Minibinder substitutions against a fimbrial-type adhesion domain

The binder covers an extended strand near the target's N-terminus and a neighbouring patch of loops rich in acidic residues and prolines. The target is a fimbrial-type adhesion domain-containing protein from Enterobacterales, and the binder is a 65-residue miniprotein that presents three strands to it. All structures and binding effects here come from computation, not from measurement.

Target sequence: MKLSKITLCLASAAFMLSANAFAAGDNTSGSLHATGQILDATCTIDSNQLNQSISLGNIPVSAVTVVSPGAVVAQQDINFTFTNCPTSLTGLGVRFNYTADPAGNYLPNTGDAEGVLVGISSTHDNTALASGAVVNSEDYDASNGGDATVHAKANVYRVDSSVPTGGSIDSISQIVIVYN

Starting binder: DDYDVEILVLRMKDGRFRAYVYIKLVDDNGNVIRLTRYTLRAGKTARDLEELIRKAFALALSKVQ

Computed backbone of the complex, before any changes:
């Protein structure tokens, strides 16, 4: 056997600053590149939807040990509702930004639970999306504008072959509304 | 086959430090065929963090020799 590499991931400082800066939860910060460009109005979204807290419930360790790594053991919907969308948008979606855990496309857990991690998927399957991925609206109508939604899932995955440990799950993703 | 080792150091919600040492068994195509995790726990101080990192590297080396 040979060693290919040892990699150190020091996520703590970046995570701590992002976790403490929940200012991104206010509906006051659209991304607009204004140099030489004027954009139409964006959709309206209630600011409480930008600061969602999602409970994944209690997951027995016995429910984790009986599935293979990669399997989902719990899930909850993540929903965004928009109103007053203009007809000028080329798209509407939500980008999820996080620093990935070394185990895969998963949010690191600062709670005590071990062997499970949160990942984000579309509603069409349980594939954990990479950080920076966009979940698009499937009902935005560029011809008429108006109301639209974005739907995703927060999933808890078994992530490794080690014996899981009970405890809390506390994970954070930044969200950004995108109009591409 | 080869081992890839990744170490994640976290500050937990309650301020304590924790390290996860991931041992990845990688086949000749680069696929991870087994992921094993070891956990090291520490207190809240900078000295605790320094010691945690030293122990995490020592653990990583012990698992791949």
């Amino acid at each position: 056997m040979k060693l290919s590499k040892i990699t150190l991931c020091l996520a703590s400082a970046a995570f701590m600053l992002s976790a403490n800066a929940f200012a991104a939860g206010d509906n006051t910060s659209g991304s607009l590149h204004a140099t030489g460009q004027i954009l139409d109005a964006t959709c309206t979204i209630d600011s409480n939807q930008l600061n969602q807290s999602i409970s994944l419930g209690n997951i027995p360790v016995s429910a984790v040990t009986v599935v293979s790594p990669g399997a989902v053991v719990a899930q909850q919907d993540i929903n965004f509702t928009f109103t007053n969308c203009p007809t000028s948008l080329t798209g509407l979606g939500v980008r999820f930004n996080y620093t990935a855990d070394p185990a895969g496309n998963y949010l690191p857990n600062t709670g005590d639970a071990e062997g499970v991690l949160v990942g984000i998927s579309s509603t069409h399957d349980n594939t954990a999306l990479a950080s920076g991925a966009v979940v698009n609206s499937e009902d935005y109508d560029a011809s008429n504008g108006g109301d639209a939604t974005v739907h995703a899932k927060a999933n808890v995955y078994r992530v490794d072959s080690s014996v899981p440990t009970g405890g809390s799950i506390d994970s954070i993703s930044q969200i950004v509304i995108v109009y591409n | 086959d080869d081992y890839d080792v990744e170490i994640l150091v976290l500050r937990m919600k309650d301020g304590r430090f924790r390290a996860y040492v991931y041992i990845k068994l990688v086949d000749d195509n680069g696929n991870v065929i087994r992921l094993t995790r070891y956990t090291l726990r520490a207190g809240k101080t900078a000295r605790d963090l320094e010691e945690l990192i030293r122990k995490a590297f020592a653990l990583a080396l012990s698992k791949v020799q």

Each variant is made from the running best, initially the starting binder, and is compared with it. Substituted residues always belong to the binder.

1. Two changes are made to the binder: serine in place of Tyr3 and histidine in place of Thr39. In the first strand, Tyr3 rests against target Met1 and pairs its backbone with target Lys2 and Ser4; in the third, Thr39 hydrogen-bonds to target Glu114. The predicted outcome is a large decline in binding. The variant has no reliable placement on the target, and neither substitution can be singled out.

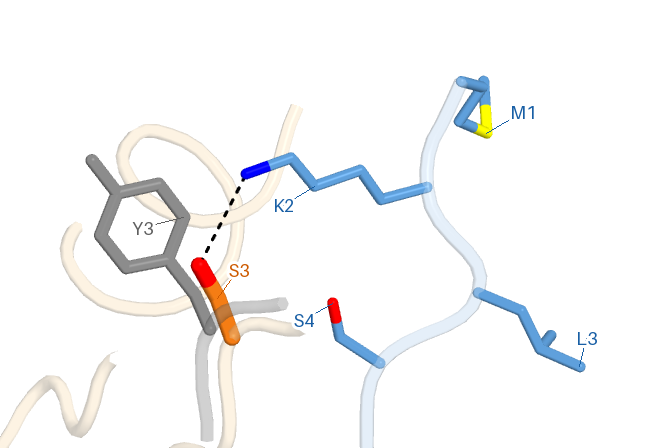
Serine in place of Tyr3 near target Met1, Lys2 and Ser4, with the old side chain gray, the new one orange and target residues blue. These views use one predicted model apiece and draw its polar contacts as dashes; only those that persist from model to model count as bonds in the text.

2. Tryptophan goes in place of Leu8, a first-strand residue lying against target Ala11 and Pro102. Introducing it greatly decreases predicted affinity. No dependable bound structure emerges, perhaps because the double ring is too bulky for this site.

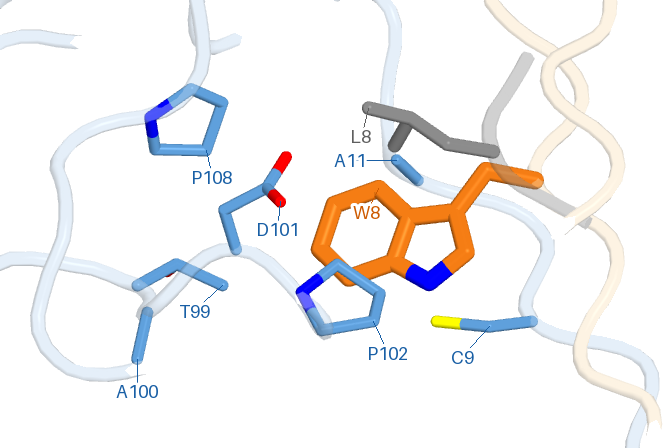
Tryptophan in place of Leu8, with target Ala11, Pro102 and Pro108.

3. This variant has threonine in place of Leu8 and glutamine in place of Arg37. Leu8 touches target Ala11 and Pro102, while Arg37, in the third strand, forms salt bridges with target Glu114 and Asp160. The variant shows sharply reduced predicted binding. Its position is uncertain, and lost nonpolar surface, lost charge or both could be responsible.

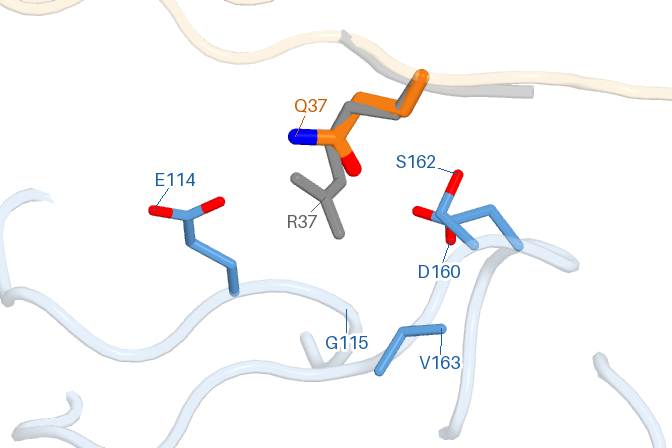
Glutamine in place of Arg37, laid onto the earlier design's pose, with target Glu114 and Asp160.

4. Consider valine in place of Asp4, which lies against target Lys5 from the first strand. It tends to leave predicted binding alone and is not kept. Valine only grazes target Lys5 and Thr7, and binder Asp2 and Tyr3 lose their hydrogen bonds to the target, suggesting that this end of the strand contributes little.

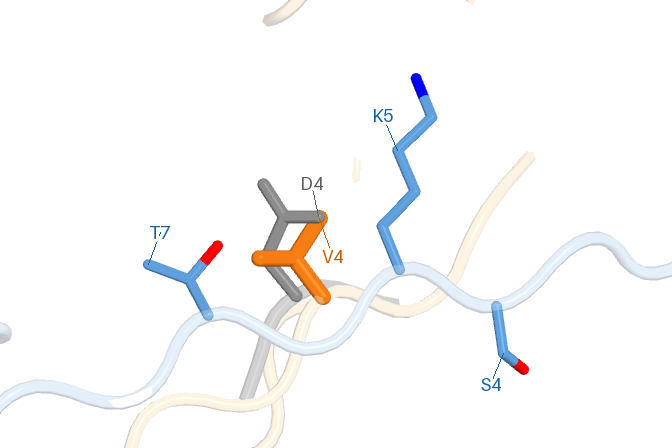
Valine in place of Asp4, with target Ser4, Lys5 and Thr7.

5. Next come aspartate in place of Tyr3, which contacts target Met1, Lys2 and Ser4, and lysine in place of Tyr20, which leans on target Glu114 from the second strand. Predicted binding improves, and both are carried into the running best. Asp3 makes no lasting contact, but Lys20 forms a salt bridge with target Asp101, and binder Arg41 gains one with target Asp112. Extra positive charge plausibly suits these acidic loops, although neither substitution is tested alone.

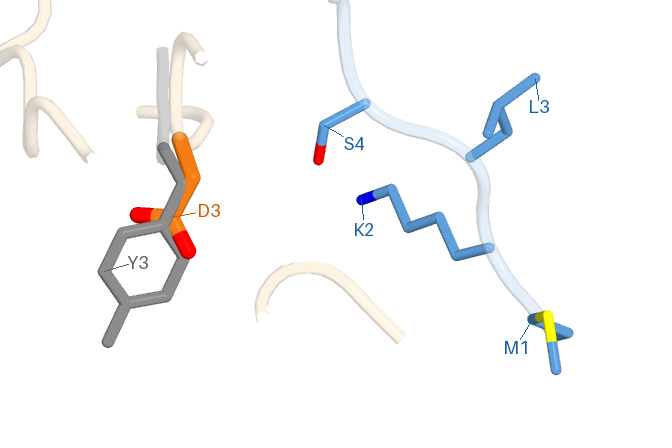
Aspartate in place of Tyr3, with target Met1, Lys2 and Ser4.

6. Methionine goes in place of Arg37, the salt-bridge partner of target Glu114 and Asp160. The substitution greatly reduces predicted affinity. The complex cannot be modelled with confidence, probably because a neutral side chain, however long, cannot pair with those carboxylates.

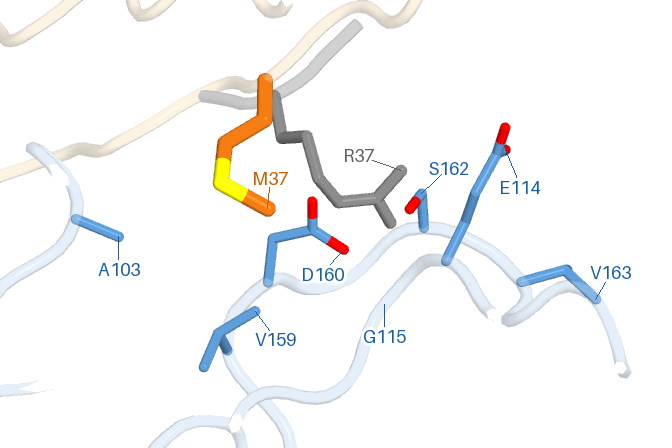
Methionine in place of Arg37, with target Glu114, Asp160 and Ser162.

7. A change is made to the binder: lysine in place of Leu8, which now sits against target Pro102 and Pro108. The predicted outcome is a steep decline. No clear binding arrangement results, and a charged group is likely a poor match for the nonpolar proline rings.

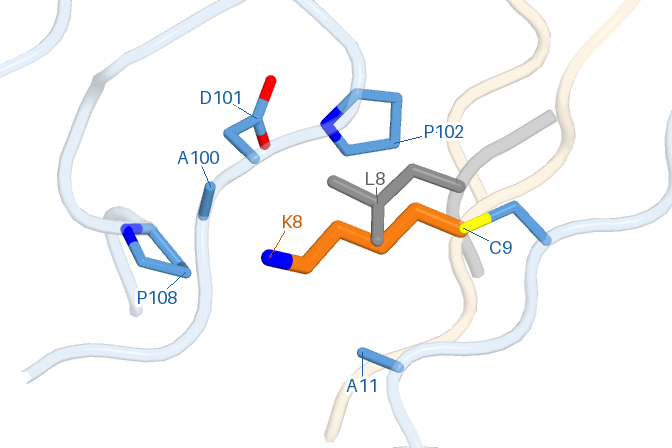
Lysine in place of Leu8, with target Asp101, Pro102 and Pro108.

8. Tyrosine goes in place of Met12, which lies along target Thr110, Gly111 and Asp112 at the end of the first strand. Introducing it decreases predicted affinity. The variant's placement is unreliable; a rigid ring may follow this loop less easily than flexible methionine does.

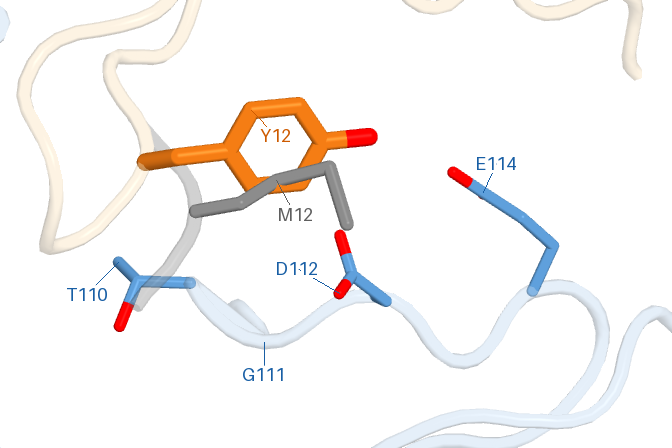
Tyrosine in place of Met12, with target Thr110, Gly111 and Asp112.

9. This variant has arginine in place of Leu8, the residue against target Pro102 and Pro108. It shows greatly reduced predicted binding. As with lysine, no convincing complex appears, which suggests that the site disfavors positive charge even with target Asp101 nearby.

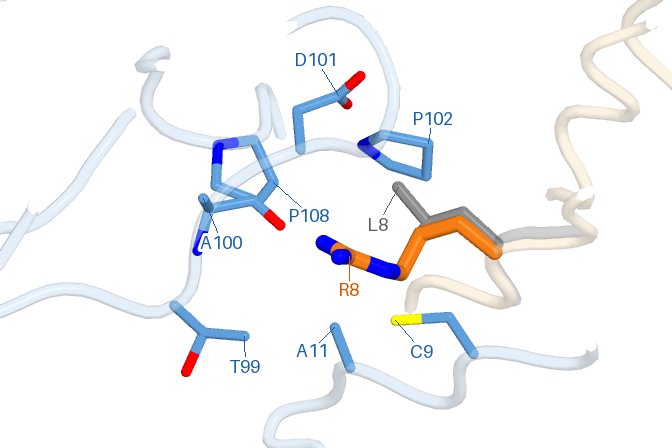
Arginine in place of Leu8, laid onto the earlier design's pose, with target Asp101, Pro102 and Pro108.

10. Consider glutamine in place of Leu10, a first-strand residue that only brushes target Asn109. It improves predicted binding greatly and joins the running best. Gln10 hydrogen-bonds to the backbone of target Asn109, as binder Arg18 now does too, while binder Met12 moves off target Thr110 and Gly111. The amide probably satisfies an exposed backbone group that leucine cannot.

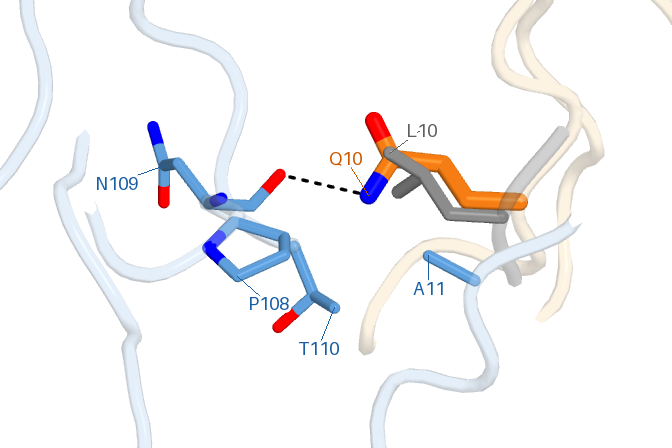
Glutamine in place of Leu10, with target Pro108, Asn109 and Thr110.

11. Next come histidine in place of Arg18 and histidine in place of Thr36. From the second strand, Arg18 hydrogen-bonds to the backbone of target Asn109, Gly111 and Asp112 and pairs with target Glu114; in the third, Thr36 skims target Ser161 and Ser162. Predicted binding worsens greatly. The binder shifts, His18 hardly reaches target Asp112, and His36 hydrogen-bonds to target Ser162. Losing the arginine network is a likely cause, though the two effects are not separated.

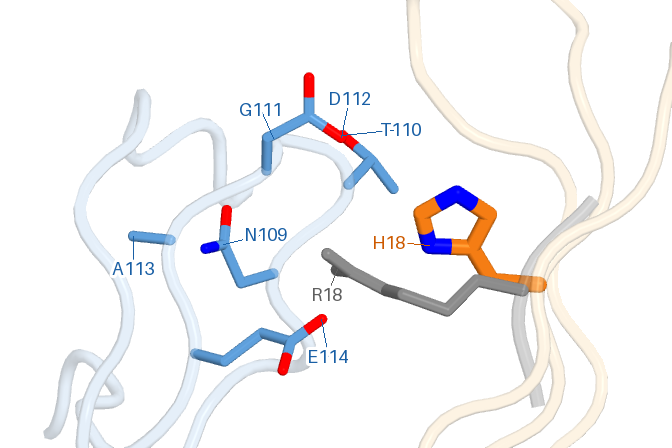
Histidine in place of Arg18, with target Asn109, Gly111, Asp112 and Glu114.

12. Phenylalanine goes in place of Leu8, which at this stage rests on target Pro102. The substitution enhances predicted affinity and enters the running best. Phe8 spreads across target Cys9, Ala11, Asp101, Pro102 and Pro108. Aromatic rings stack well on proline, and this one seems to fill the site without the bulk of tryptophan or the charge of lysine and arginine.

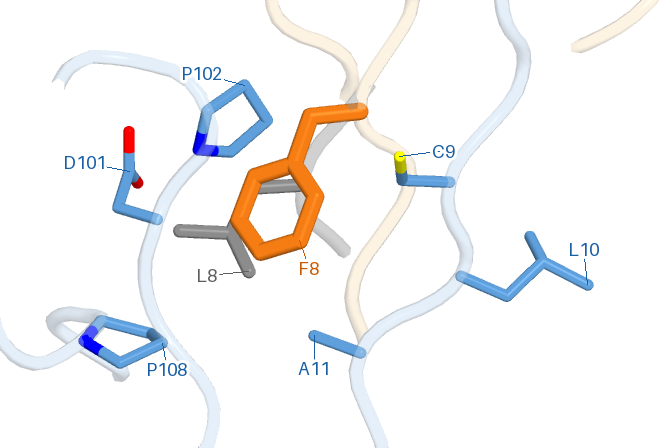
Phenylalanine in place of Leu8, with target Cys9, Ala11, Pro102 and Pro108.

13. A change is made to the binder: tyrosine in place of Arg37, which bridges target Glu114 and Asp160 and hydrogen-bonds to target Ser162 and Val163. The predicted outcome is a large decline. Tyr37 merely lies against target Asp160, so bulk and a hydroxyl apparently cannot replace the salt bridges.

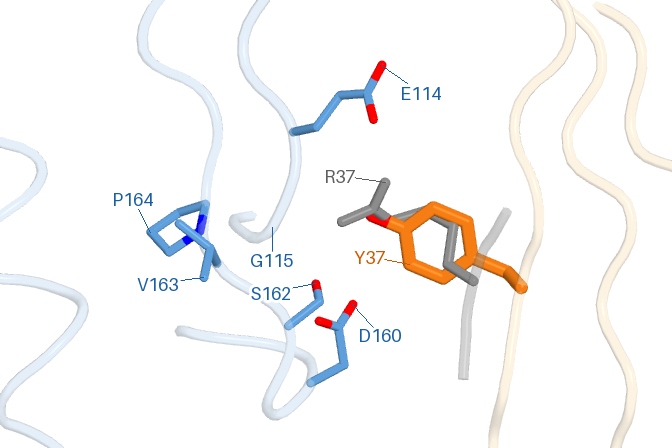
Tyrosine in place of Arg37, with target Glu114, Asp160 and Val163.

14. Lysine goes in place of Arg37, the link to target Glu114, Asp160, Ser162 and Val163. Introducing it sharply decreases predicted affinity. Lys37 keeps only the salt bridge to target Asp160. Charge alone seems insufficient: arginine's broad guanidinium group can engage several partners at once.

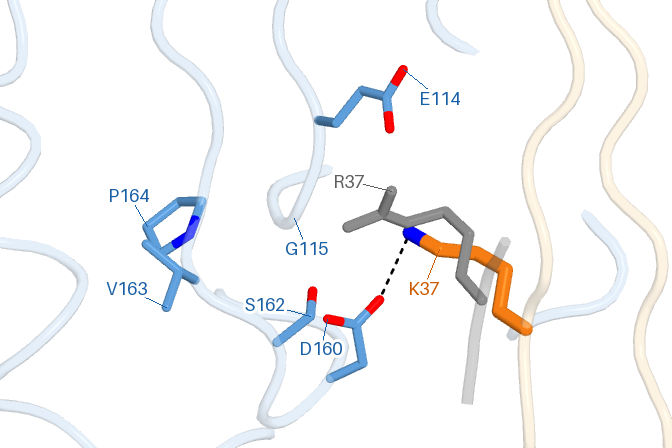
Lysine in place of Arg37, with target Glu114, Asp160 and Val163.

15. This variant has lysine in place of Arg34, a third-strand residue in faint contact with target Ser161. It shows essentially unchanged predicted binding and is not kept. Lys34 settles against target Ser161, and the exchange is probably tolerated because this arginine has no network of bonds to lose.

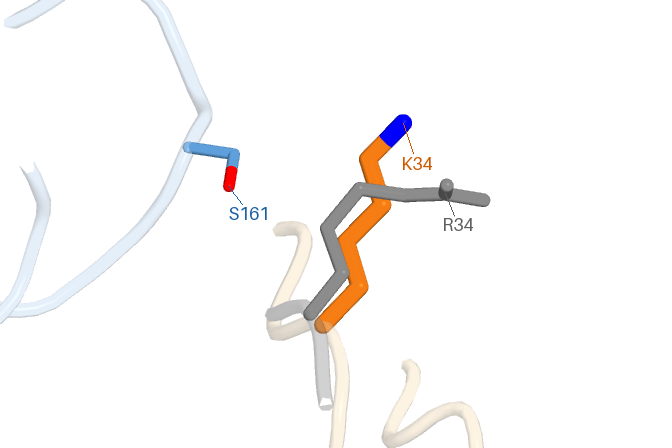
Lysine in place of Arg34, with target Ser161.

16. Consider asparagine in place of Asp4, now salt-bridged to target Lys5, together with valine in place of Glu6, which touches target Thr7 and Pro102. The pair tends to leave predicted binding alone, and the running best stands. Asn4 has no persistent contact, while Val6 still meets target Pro102. Neither acidic side chain appears essential.

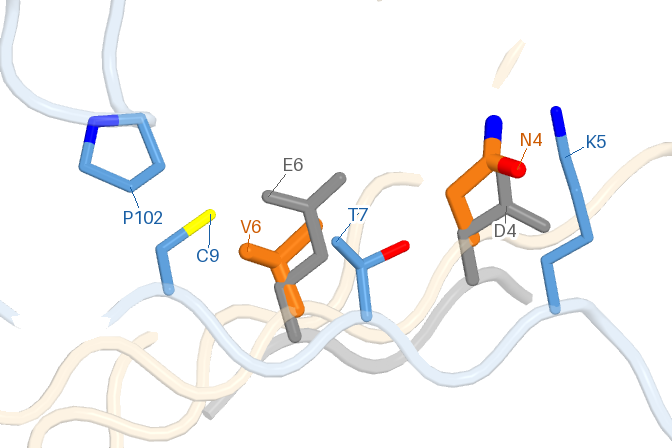
Valine in place of Glu6 and asparagine in place of Asp4, with target Lys5, Thr7 and Pro102.

17. Next comes isoleucine in place of Arg18, which bonds to the backbone of target Asn109, Gly111 and Asp112 and pairs with target Glu114. Predicted binding worsens greatly. Ile18 holds no stable contact, and binder Leu35 and Arg37 lose hydrogen bonds to target Ser161 and Ser162. Like histidine, isoleucine presumably lacks the reach and full charge that this loop calls for.

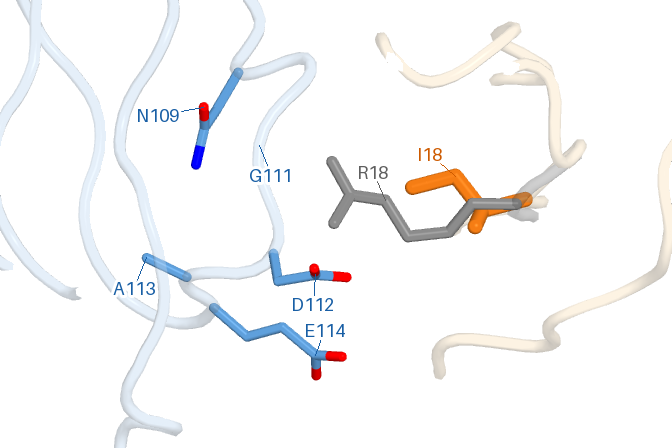
Isoleucine in place of Arg18, with target Asn109, Gly111, Asp112 and Glu114.

The overall best is variant 12, carrying Asp3, Phe8, Gln10 and Lys20. It is predicted to bind far better than the starting binder, with a confidently modelled interface.

Final binder: DDDDVEIFVQRMKDGRFRAKVYIKLVDDNGNVIRLTRYTLRAGKTARDLEELIRKAFALALSKVQ

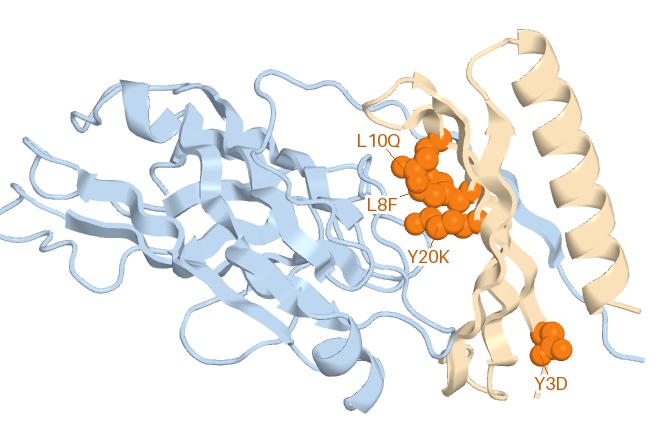
The whole final complex, with the target pale blue, the binder pale orange and side chains that differ from the start as orange spheres.

The predictions favor a binder that pairs the backbone of Val5, Ile7 and Val9 with the target's N-terminal strand and turns positive side chains toward target Asp101, Asp112, Glu114 and Asp160. Arginine is preferred at binder positions 18 and 37, where it combines salt bridges with hydrogen bonds to the target backbone. Lysine at binder position 20 fits the same pattern, although its gain is shared with Asp3. Binder position 8 does best with phenylalanine against the target's prolines, and position 10 with glutamine reaching the backbone of target Asn109. Binder positions 4, 6 and 34 tolerate the substitutions tried. The predictions argue against tryptophan or positive charge at position 8, tyrosine at position 12, and replacing Arg18 or Arg37, even with lysine in the case of Arg37.